# Shaping a Minibinder Against a PemK/MazF Family Toxin

The surface covered by this binder runs from one face of a helix, across neighbouring strands, to a proline-rich loop. It offers both nonpolar side chains and backbone groups available for hydrogen bonding. The target is a PemK/MazF family toxin from a type II toxin-antitoxin system of Luteibacter. All structures and binding effects described here are computed, not measured.

Target sequence: MGLRSRIRPGMVLVCEFPPQDQIRTGEMTKVRPVVVVNRRMSSRPGLVNVIPISMTPPRVLAPWHVAVPATAMPAGWREKPGTRWAKCDMVATVSIERLRASTRHSRVPVSFVTPETLCAIRTALGYLFEIV

Starting binder, 77 residues: MKPSVSILLILNLRVTAKIVLDNGEADKPILRQLLKQSVVAYKKFKKENKKGKESKSVTKDFKRIKKTLKKRLRKNQ

In silico complex, binder last:
């Protein structure tokens, strides 16, 4: 039973974004934790929408920036002090093949944000898309 | 009926503010912006929501968050 069949909203996974030399200005790069924001889409089952998490504070705080508890991070990503920011203005559609749990051992549970945090992220996306 | 933008904003700012304060965030520009935006959103929330039980809960949380943010900004100067 692989990670792909278990993708759910609120999961926090590690995403392998493209290397620097294969992206355009402003695109996300490198390996980062992400929050999955939707279940698998029947129209595009190999793709999922994710929100990158960064420890760099937003320069200008906007409604689409949501703090995430360090305890929601994957194993190995929790130890550095500082605020984790879900930057919903960087929402991206990625191949599920780019997503990994923090470890390859099947026994370690996948991390999730709390329902409160997921709700805040979804509201922030609503702000970004002018639904709210 | 949809909640107004100001109600959704103050509720989201509350989530972020609690986490930022729990983390002991030291980045002054973020703390200042969070305080400023919370004050603005709270004033609009109060105009739109004068008498509800939820208004009392939001007011209590806002006053505590504002006090803590101001204190943090004084110590980090």
């Amino acid at each position: 039973m692989g990670l792909r069949s278990r993708i759910r909203p609120g999961m926090v996974l590690v995403c392998e974004f493209p290397p620097q030399d294969q992206i355009r200005t402003g695109e996300m790069t490198k390996v980062r934790p992400v929050v999955v924001v939707n279940r698998r889409m029947s129209s595009r089952p190999g793709l999922v929408n994710v929100i990158p998490i960064s420890m760099t504070p937003p320069r200008v705080l906007a409604p689409w920036h949501v703090a995430v508890p360090a305890t929601a991070m994957p194993a190995g990503w929790r130890e550095k002090p500082g605020t984790r920011w879900a930057k919903c203005d960087m929402v991206a559609t990625v191949s599920i093949e780019r997503l990994r749990a923090s470890t390859r051992h099947s026994r370690v549970p996948v991390s999730f944000v709390t329902p409160e945090t997921l709700c805040a992220i979804r509201t922030a996306l609503g702000y970004l898309f002018e639904i709210v | 009926m949809k909640p107004s933008v100001s109600i959704l904003l103050i509720l989201n700012l509350r989530v972020t503010a609690k986490i930022v304060l729990d983390n002991g965030e030291a980045d002054k520009p973020i703390l200042r912006q969070l305080l400023k935006q919370s004050v603005v959103a709270y004033k609009k929330f109060k105009k739109e929501n004068k008498k509800g039980k939820e208004s009392k809960s939001v007011t209590k949380d806002f006053k505590r968050i504002k006090k803590t943010l101001k204190k943090r900004l004084r110590k980090n100067q």

The binder's first helix reaches from target Tyr127 and Val132, past Ala120, to Ala67, Trp85 and Thr83. Its second helix lies against the target loop from Pro57 to Leu61. Each variant makes one or more swaps in the best design so far and is compared with that design.

## 1. Q37V

With Q37V, the binder is predicted to bind the target far less tightly. Binder Gln37, in the second helix, rests against target Leu61 and hydrogen-bonds to its backbone. Valine is shorter and its side chain cannot make that bond, a plausible cause of the loss, although the variant cannot be placed reliably on the target. The starting design stays.

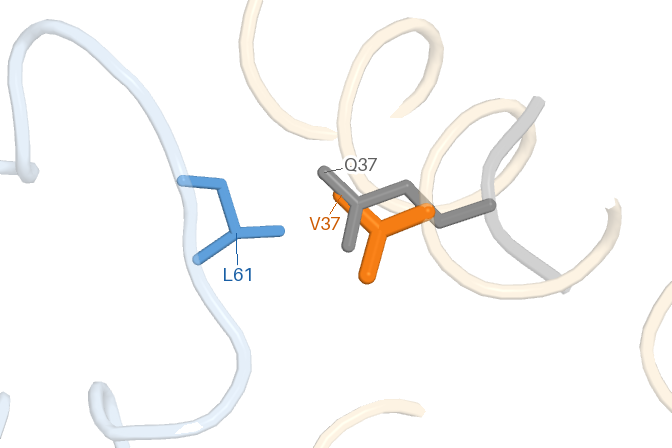
Q37V beside target Leu61, with the old side chain in gray, the new one in orange and the target in blue. Dashes in these pictures mark polar contacts in a single prediction; the description keeps to bonds found in a majority of the models.

## 2. N12W, N23L and Q33W

N12W, N23L and Q33W together bring a large predicted impairment. Binder Asn12 and Asn23, in the first helix, hydrogen-bond to the target's Ala120 backbone and Thr83 respectively, while binder Gln33, in the second, bonds to the backbone of target Arg59 and Leu61. Hydrophobic replacements probably disrupt this pattern, but no dependable complex emerges to show how. None is kept.

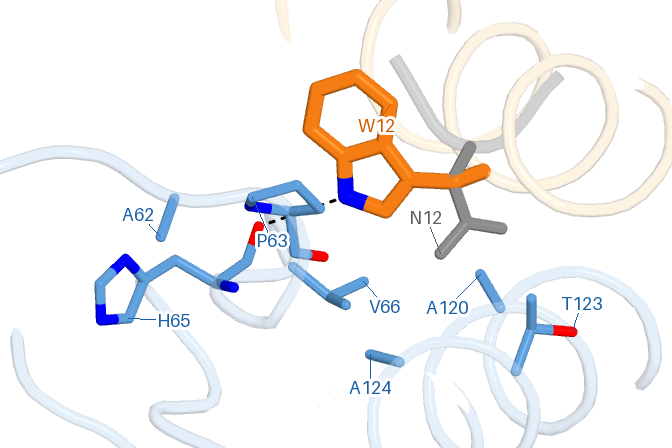
N12W among target Pro63, Val66, Ala120 and Thr123.

## 3. I19V

The modelled grip of the I19V variant tightens greatly. In the binder's first helix, Val19 touches target Ala67, Val68 and Pro69 just as isoleucine does, so the contacts alone do not explain the gain. Valine is one carbon smaller and may let the helix settle more comfortably. This variant becomes the best design so far.

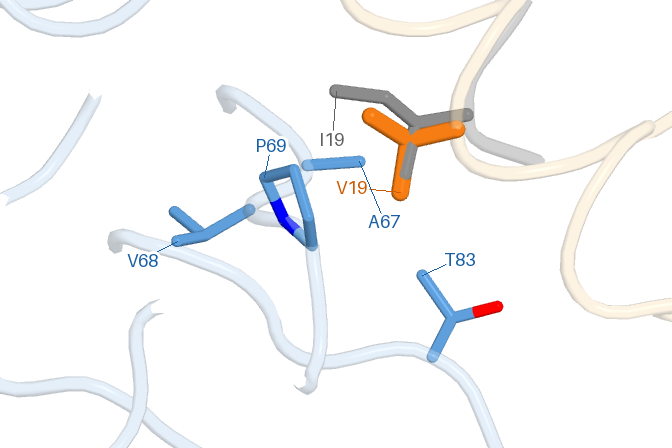
I19V next to target Ala67, Val68 and Pro69.

## 4. I30V

For binding to the target, I30V is predicted to be harmful. Ile30, in the binder's second helix, spans target Pro57, Pro58 and Trp85, whereas valine reaches only Trp85. The missing carbon seems to matter for covering the proline rings, and a new hydrogen bond from binder Asn23 to the target's Gly82 backbone does not make up the loss. Ile30 stays.

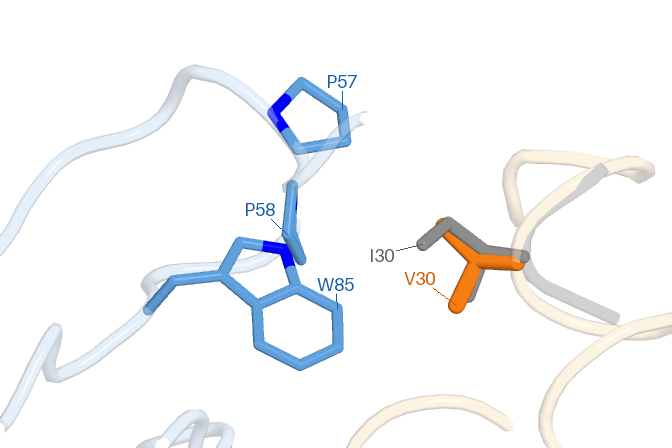
I30V with target Pro57, Pro58 and Trp85.

## 5. N12V

With N12V, predicted binding moves sharply downward. Valine preserves the first helix's contact with target Ala120 and Thr123 but gives up the hydrogen bond to the Ala120 backbone. Because this swap stands alone, it suggests that the asparagine amide supplies something that nonpolar contact cannot replace. The binder keeps Asn12.

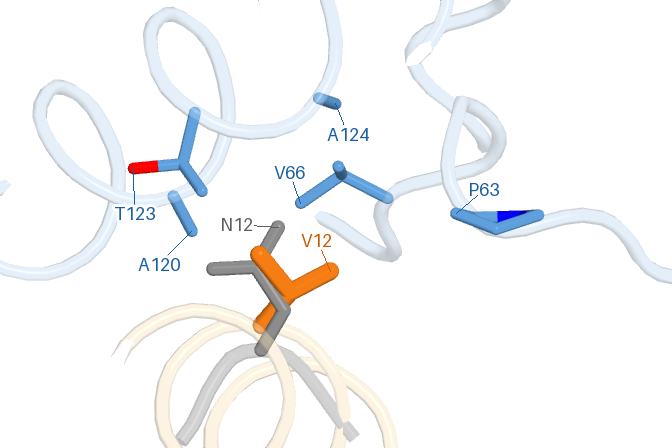
N12V facing target Ala120, Thr123 and Ala124.

## 6. T16W

The swap T16W leaves the binder's computed hold much looser. Thr16, in the binder's first helix, sits against target Ala67 and Trp85 and hydrogen-bonds to the Ala67 backbone. The variant's position on the target is uncertain, but an indole ring is probably too large for a site so near the backbone. Thr16 is retained.

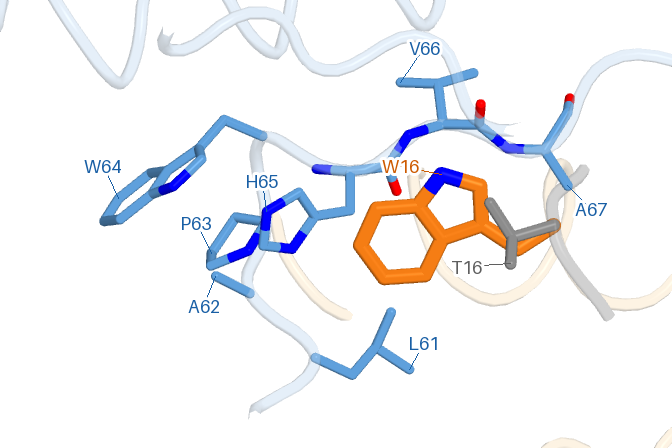
T16W along the target stretch from Leu61 to Ala67.

## 7. V15W, T16N and N23R

With V15W, T16N and N23R, all in the first helix, the binder is expected to bind less tightly. Binder Trp15 keeps valine's contacts with target Glu116 and Ala120, adding Pro69, Thr117 and a hydrogen bond to the Ala67 backbone. Binder Asn16 adds a bond to the target's His65 backbone. Binder Arg23, replacing a loosely engaged asparagine, bonds to the backbone of target Gly82 but lies near target Arg84.

Repulsion between these arginines may offset the gains, as may the loss of hydrogen bonds from the backbone of binder Val5 and Leu9 to target Tyr127. The swaps are dropped.

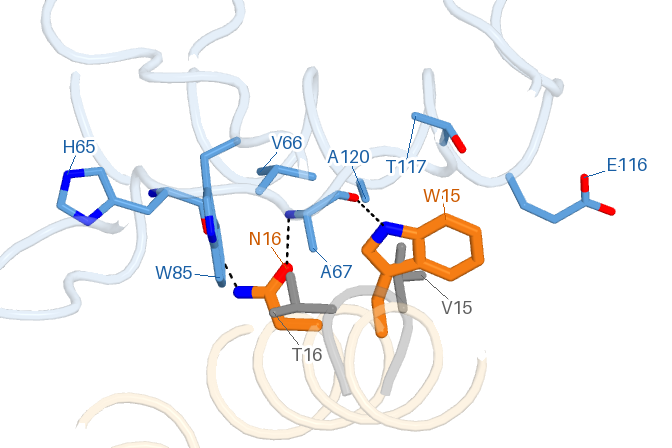
V15W and T16N near target His65, Ala67, Trp85, Glu116 and Ala120.

## 8. V5Y

V5Y produces a severe impairment in modelled binding. Binder Val5, early in the first helix, touches target Tyr127 and Val132. Tyrosine trades Val132 for target Pro63, the backbone hydrogen bond to Tyr127 disappears, and binder Leu9 also parts from Tyr127. The ring may displace this end of the helix. Val5 stays.

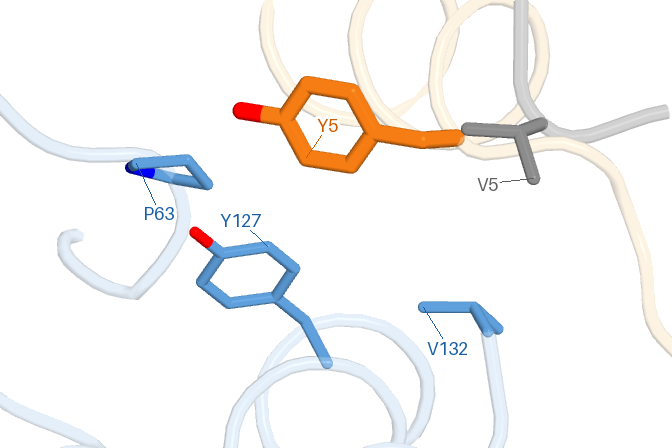
V5Y with target Pro63, Tyr127 and Val132.

## 9. V19T, N23S and N49S

The predicted grip of the V19T, N23S and N49S variant tightens. Binder Thr19, similar to valine in shape, still meets target Ala67, Val68 and Pro69. Where binder Asn23 only grazes target Gly82 and Thr83, serine nestles against Thr83 and hydrogen-bonds to it. Binder position 49, in a loop, makes no lasting contact with either side chain.

Elsewhere, binder Ile30 gains target Leu61, while binder Val5 and Leu8 lose target Tyr127 and Val132 respectively. A closer fit around Thr83 could explain the gain, but no single swap can be credited. All three carry forward in the new best design so far.

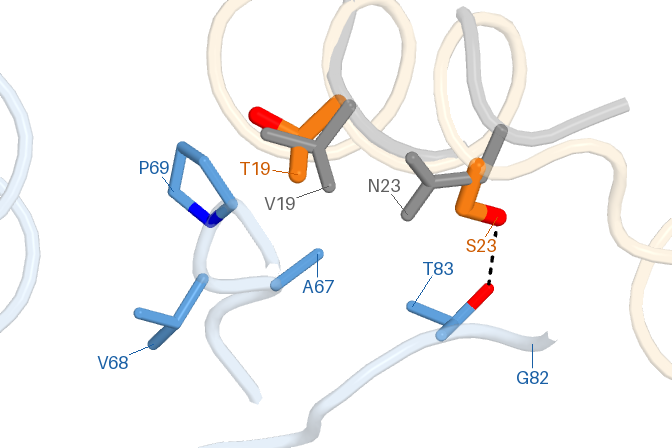
V19T and N23S beside target Ala67, Val68, Pro69, Gly82 and Thr83.

## 10. T19I, L34M and Q37Y

For binding, T19I, L34M and Q37Y are predicted to be very harmful. Binder Ile19 keeps threonine's partners, and binder Met34 touches target Leu61 as leucine does. Binder Tyr37, however, leaves Leu61 and its backbone hydrogen bond for target Pro63. Both that loss and the return of isoleucine at position 19 may contribute, in line with the earlier single swaps. The variant is set aside.

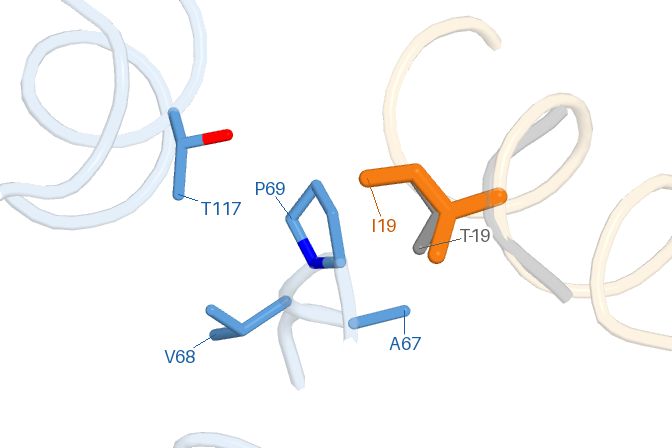
T19I near target Ala67, Val68, Pro69 and Thr117.

## 11. L8Y, E25M and Q37R

L8Y, E25M and Q37R send computed binding steeply downward. Binder Tyr8 reaches target Thr123 and Val132, where leucine only brushes Thr123, and binder Arg37 preserves glutamine's interactions with target Leu61. In the binder's connecting loop, Met25 loses the hydrogen bond that Glu25 makes to target Thr83, and binder Ser23 sits less snugly there. Weaker anchoring at Thr83 is one possible cause. None of the swaps is kept.

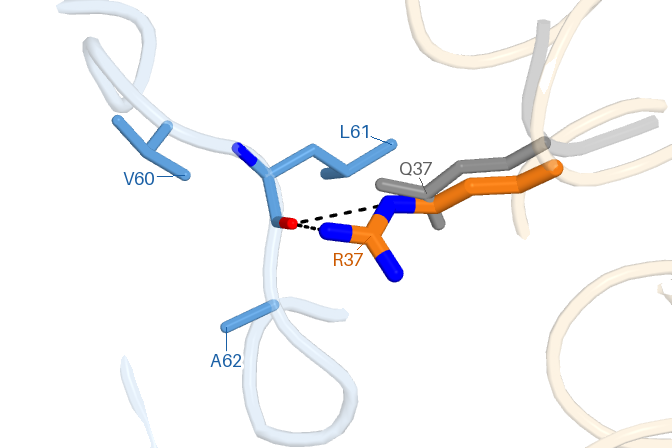
Q37R beside target Val60, Leu61 and Ala62.

## 12. V5R, A26P and L73F

After V5R, A26P and L73F, the binder's predicted hold is far looser. Binder Arg5 keeps contact with target Val132 and adds hydrogen bonds there and at Tyr127. Binder positions 26, in the loop, and 73, in the third helix, have no stable target contact before or after. Yet binder Glu25 loses its bond to target Thr83, and binder Ile30 loses target Leu61. Proline may reshape the loop, though its effect is not isolated. The best design so far is unchanged.

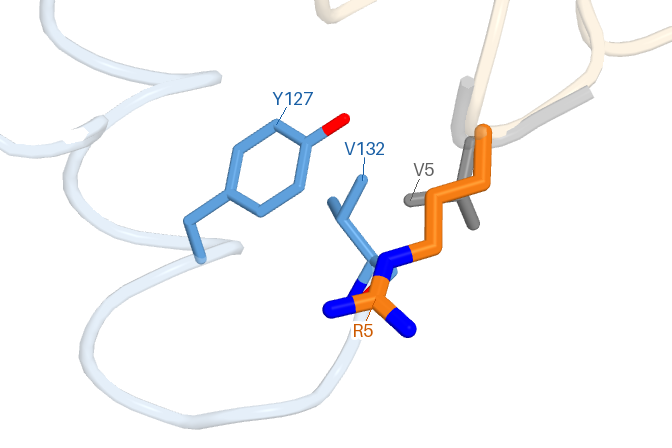
V5R with target Tyr127 and Val132.

## 13. T16I, T19F and D27Y

With T16I, T19F and D27Y, the binder is predicted to bind much less tightly. Binder Ile16 lacks the hydroxyl for bonding to the target's Ala67 backbone, Phe19 adds bulk where trimming helps, and Tyr27 replaces a binder loop aspartate that touches target Pro57. Crowding along the strand is plausible, but there is no trustworthy bound arrangement to confirm it. All three are discarded.

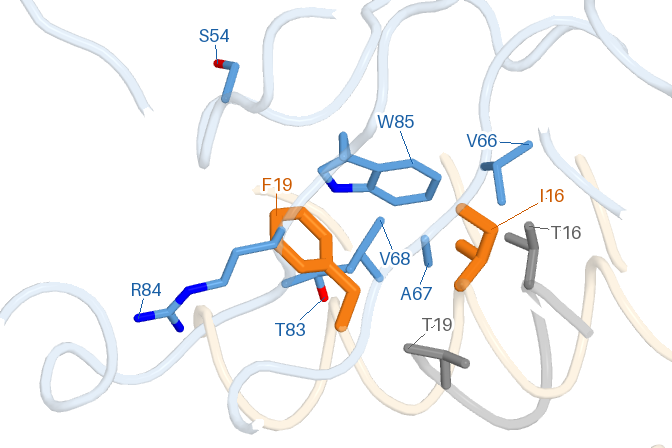
T19F and T16I, laid onto the earlier design's pose, near target Val66, Ala67, Val68, Thr83 and Trp85.

## 14. V5A, L9F and N12D

V5A, L9F and N12D amount to a large expected impairment. Binder Ala5 still touches target Val132 and gains a backbone hydrogen bond to target Tyr127, while binder Phe9 keeps Tyr127 and adds target Pro63. Binder Asp12 stays against target Ala120 and Thr123 but loses the hydrogen bond. Charged aspartate cannot donate to a backbone carbonyl as asparagine can, which probably contributes. The swaps are not kept.

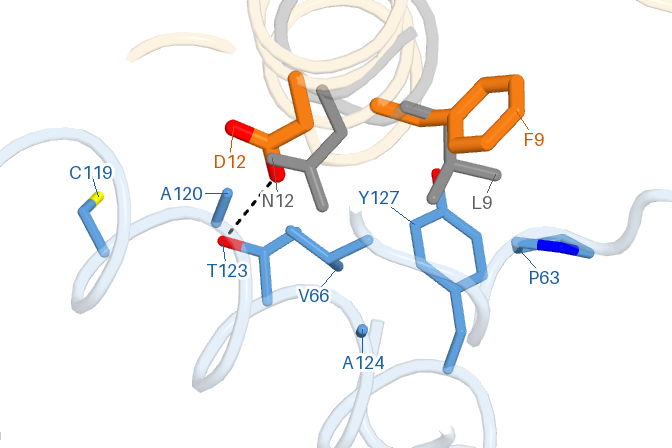
N12D and L9F among target Pro63, Ala120, Thr123 and Tyr127.

## 15. N12V

With N12V, now in the binder carrying Thr19, Ser23 and Ser49, predicted binding falls sharply. Valine touches target Thr123 but loses both the contact and the hydrogen bond with Ala120. Added contacts from binder Val5 and Leu8 to target Tyr127 and Thr123 do not rescue it. The same result in two backgrounds strengthens the case for the amide, and Asn12 stays.

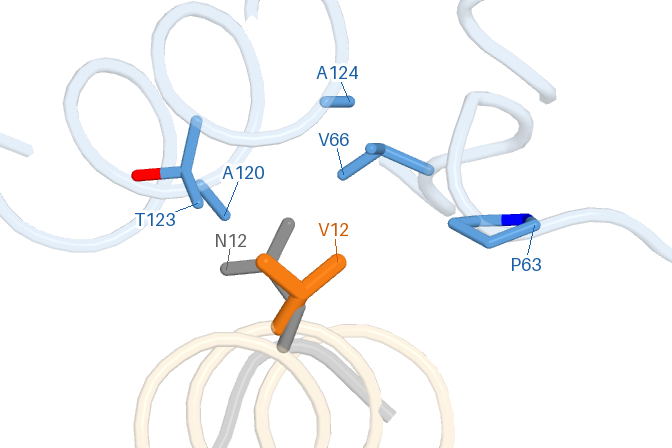
N12V near target Pro63, Val66, Ala120 and Thr123.

## 16. V5Y, E25Y and L34R

The swaps V5Y, E25Y and L34R make the modelled hold much looser. The binding geometry is unresolved, so only the old contacts offer guidance. Binder Tyr5 is already unfavorable alone, Tyr25 removes the carboxylate that partners target Thr83, and binder Arg34 puts a charge where leucine meets nonpolar target Leu61. Any of these could contribute, and none carries forward.

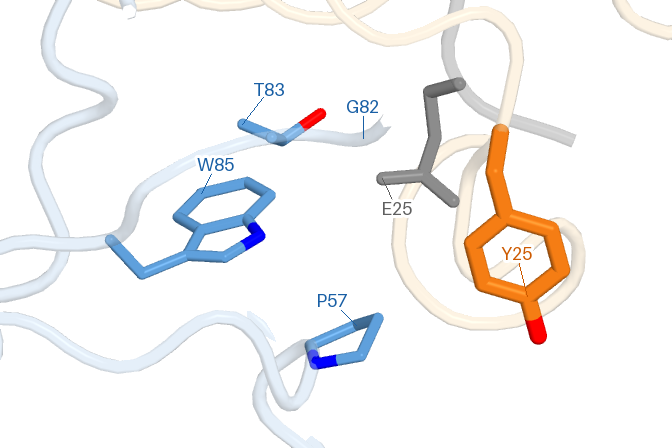
E25Y, laid onto the earlier design's pose, with target Pro57, Gly82, Thr83 and Trp85.

## 17. N12Y, V15N and L34F

With N12Y, V15N and L34F, predicted affinity drops steeply. Binder Tyr12 removes the amide that bonds to target Ala120, binder Asn15 replaces a valine lying against target Glu116, and binder Phe34 enlarges the side chain beside target Leu61. The new contacts cannot be assigned with confidence. Other variants make the loss of Asn12 a likely contributor, without clearing the accompanying swaps. The variant is dropped.

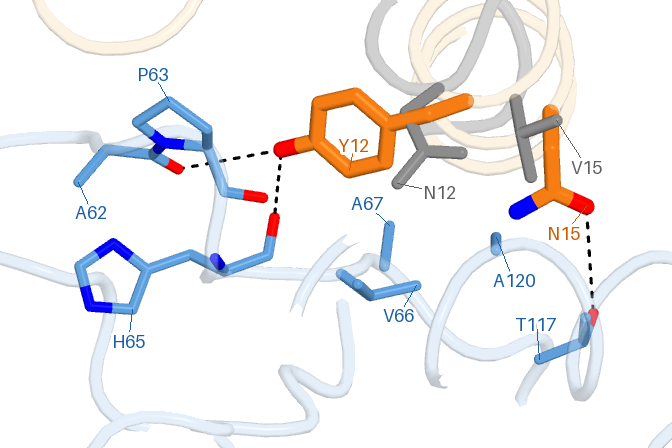
N12Y and V15N, laid onto the earlier design's pose, near target Pro63, His65, Ala67, Thr117 and Ala120.

## 18. T19V, E25M and I30V

T19V, E25M and I30V greatly loosen the binder's computed hold. Binder Val19 keeps threonine's contacts, but Met25 trades the hydrogen bond with target Thr83 for contact with target Pro81, and binder Ser23 also lets go of Thr83. Binder Val30 retains target Pro57 and Trp85 while losing Pro58 and Leu61. Lost polar anchoring and thinner nonpolar coverage probably combine. These swaps are not adopted.

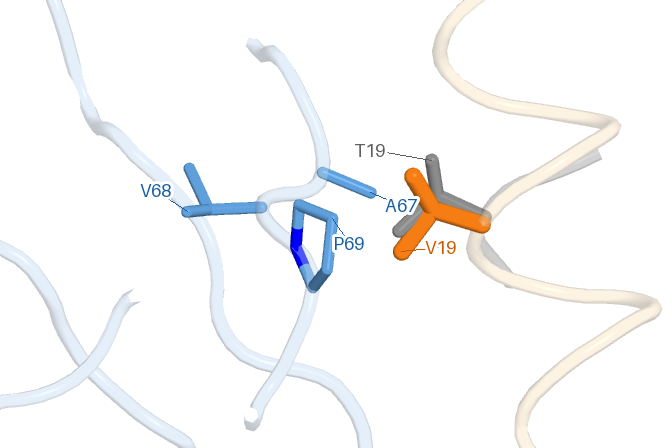
T19V beside target Ala67, Val68 and Pro69.

## The resulting design

The best design overall is variant 9, which differs from the start by I19T, N23S and N49S. It is predicted to bind far better than the starting design, and its interface is modelled with confidence.

Final sequence: MKPSVSILLILNLRVTAKTVLDSGEADKPILRQLLKQSVVAYKKFKKESKKGKESKSVTKDFKRIKKTLKKRLRKNQ

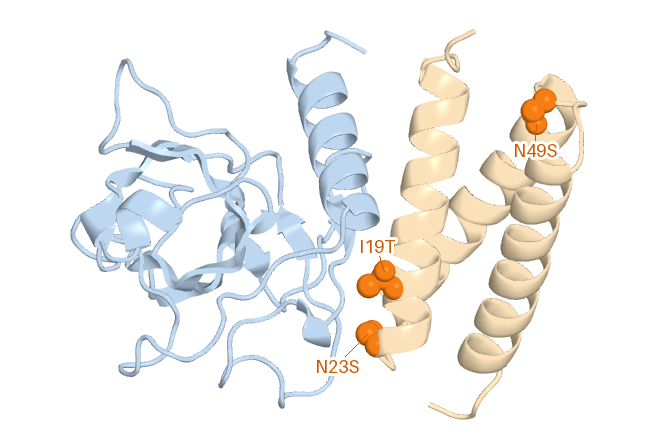
The whole final complex, with the target in pale blue, the binder in pale orange and the side chains changed by I19T, N23S and N49S as orange spheres.

## What this target wants from a binder

The predictions favor polar side chains that hydrogen-bond to the target's backbone. The clearest case is binder Asn12 at target Ala120. Binder Thr16 at target Ala67 and binder Gln37 at target Leu61 follow the same pattern, as does binder Gln33, although it is never swapped alone.

They also favor compact residues late in the first helix. At binder position 19, valine does much better than isoleucine, and threonine serves well alongside Ser23. Binder Ser23 and Glu25 supply polar partners for target Thr83. Nonpolar contacts complete the interface: binder Ile30 covers the target's prolines and Trp85 better than valine does, while binder Val5, Leu9, Val20 and Leu34 meet target Val132, Tyr127, Trp85 and Leu61 respectively.

The predictions argue against aromatic bulk at binder positions 5 and 16, against valine at positions 12, 30 and 37, and, less directly, against changes that release target Thr83. They favor side chains that fit closely and preserve the hydrogen bonds over larger ones that merely touch more of the target.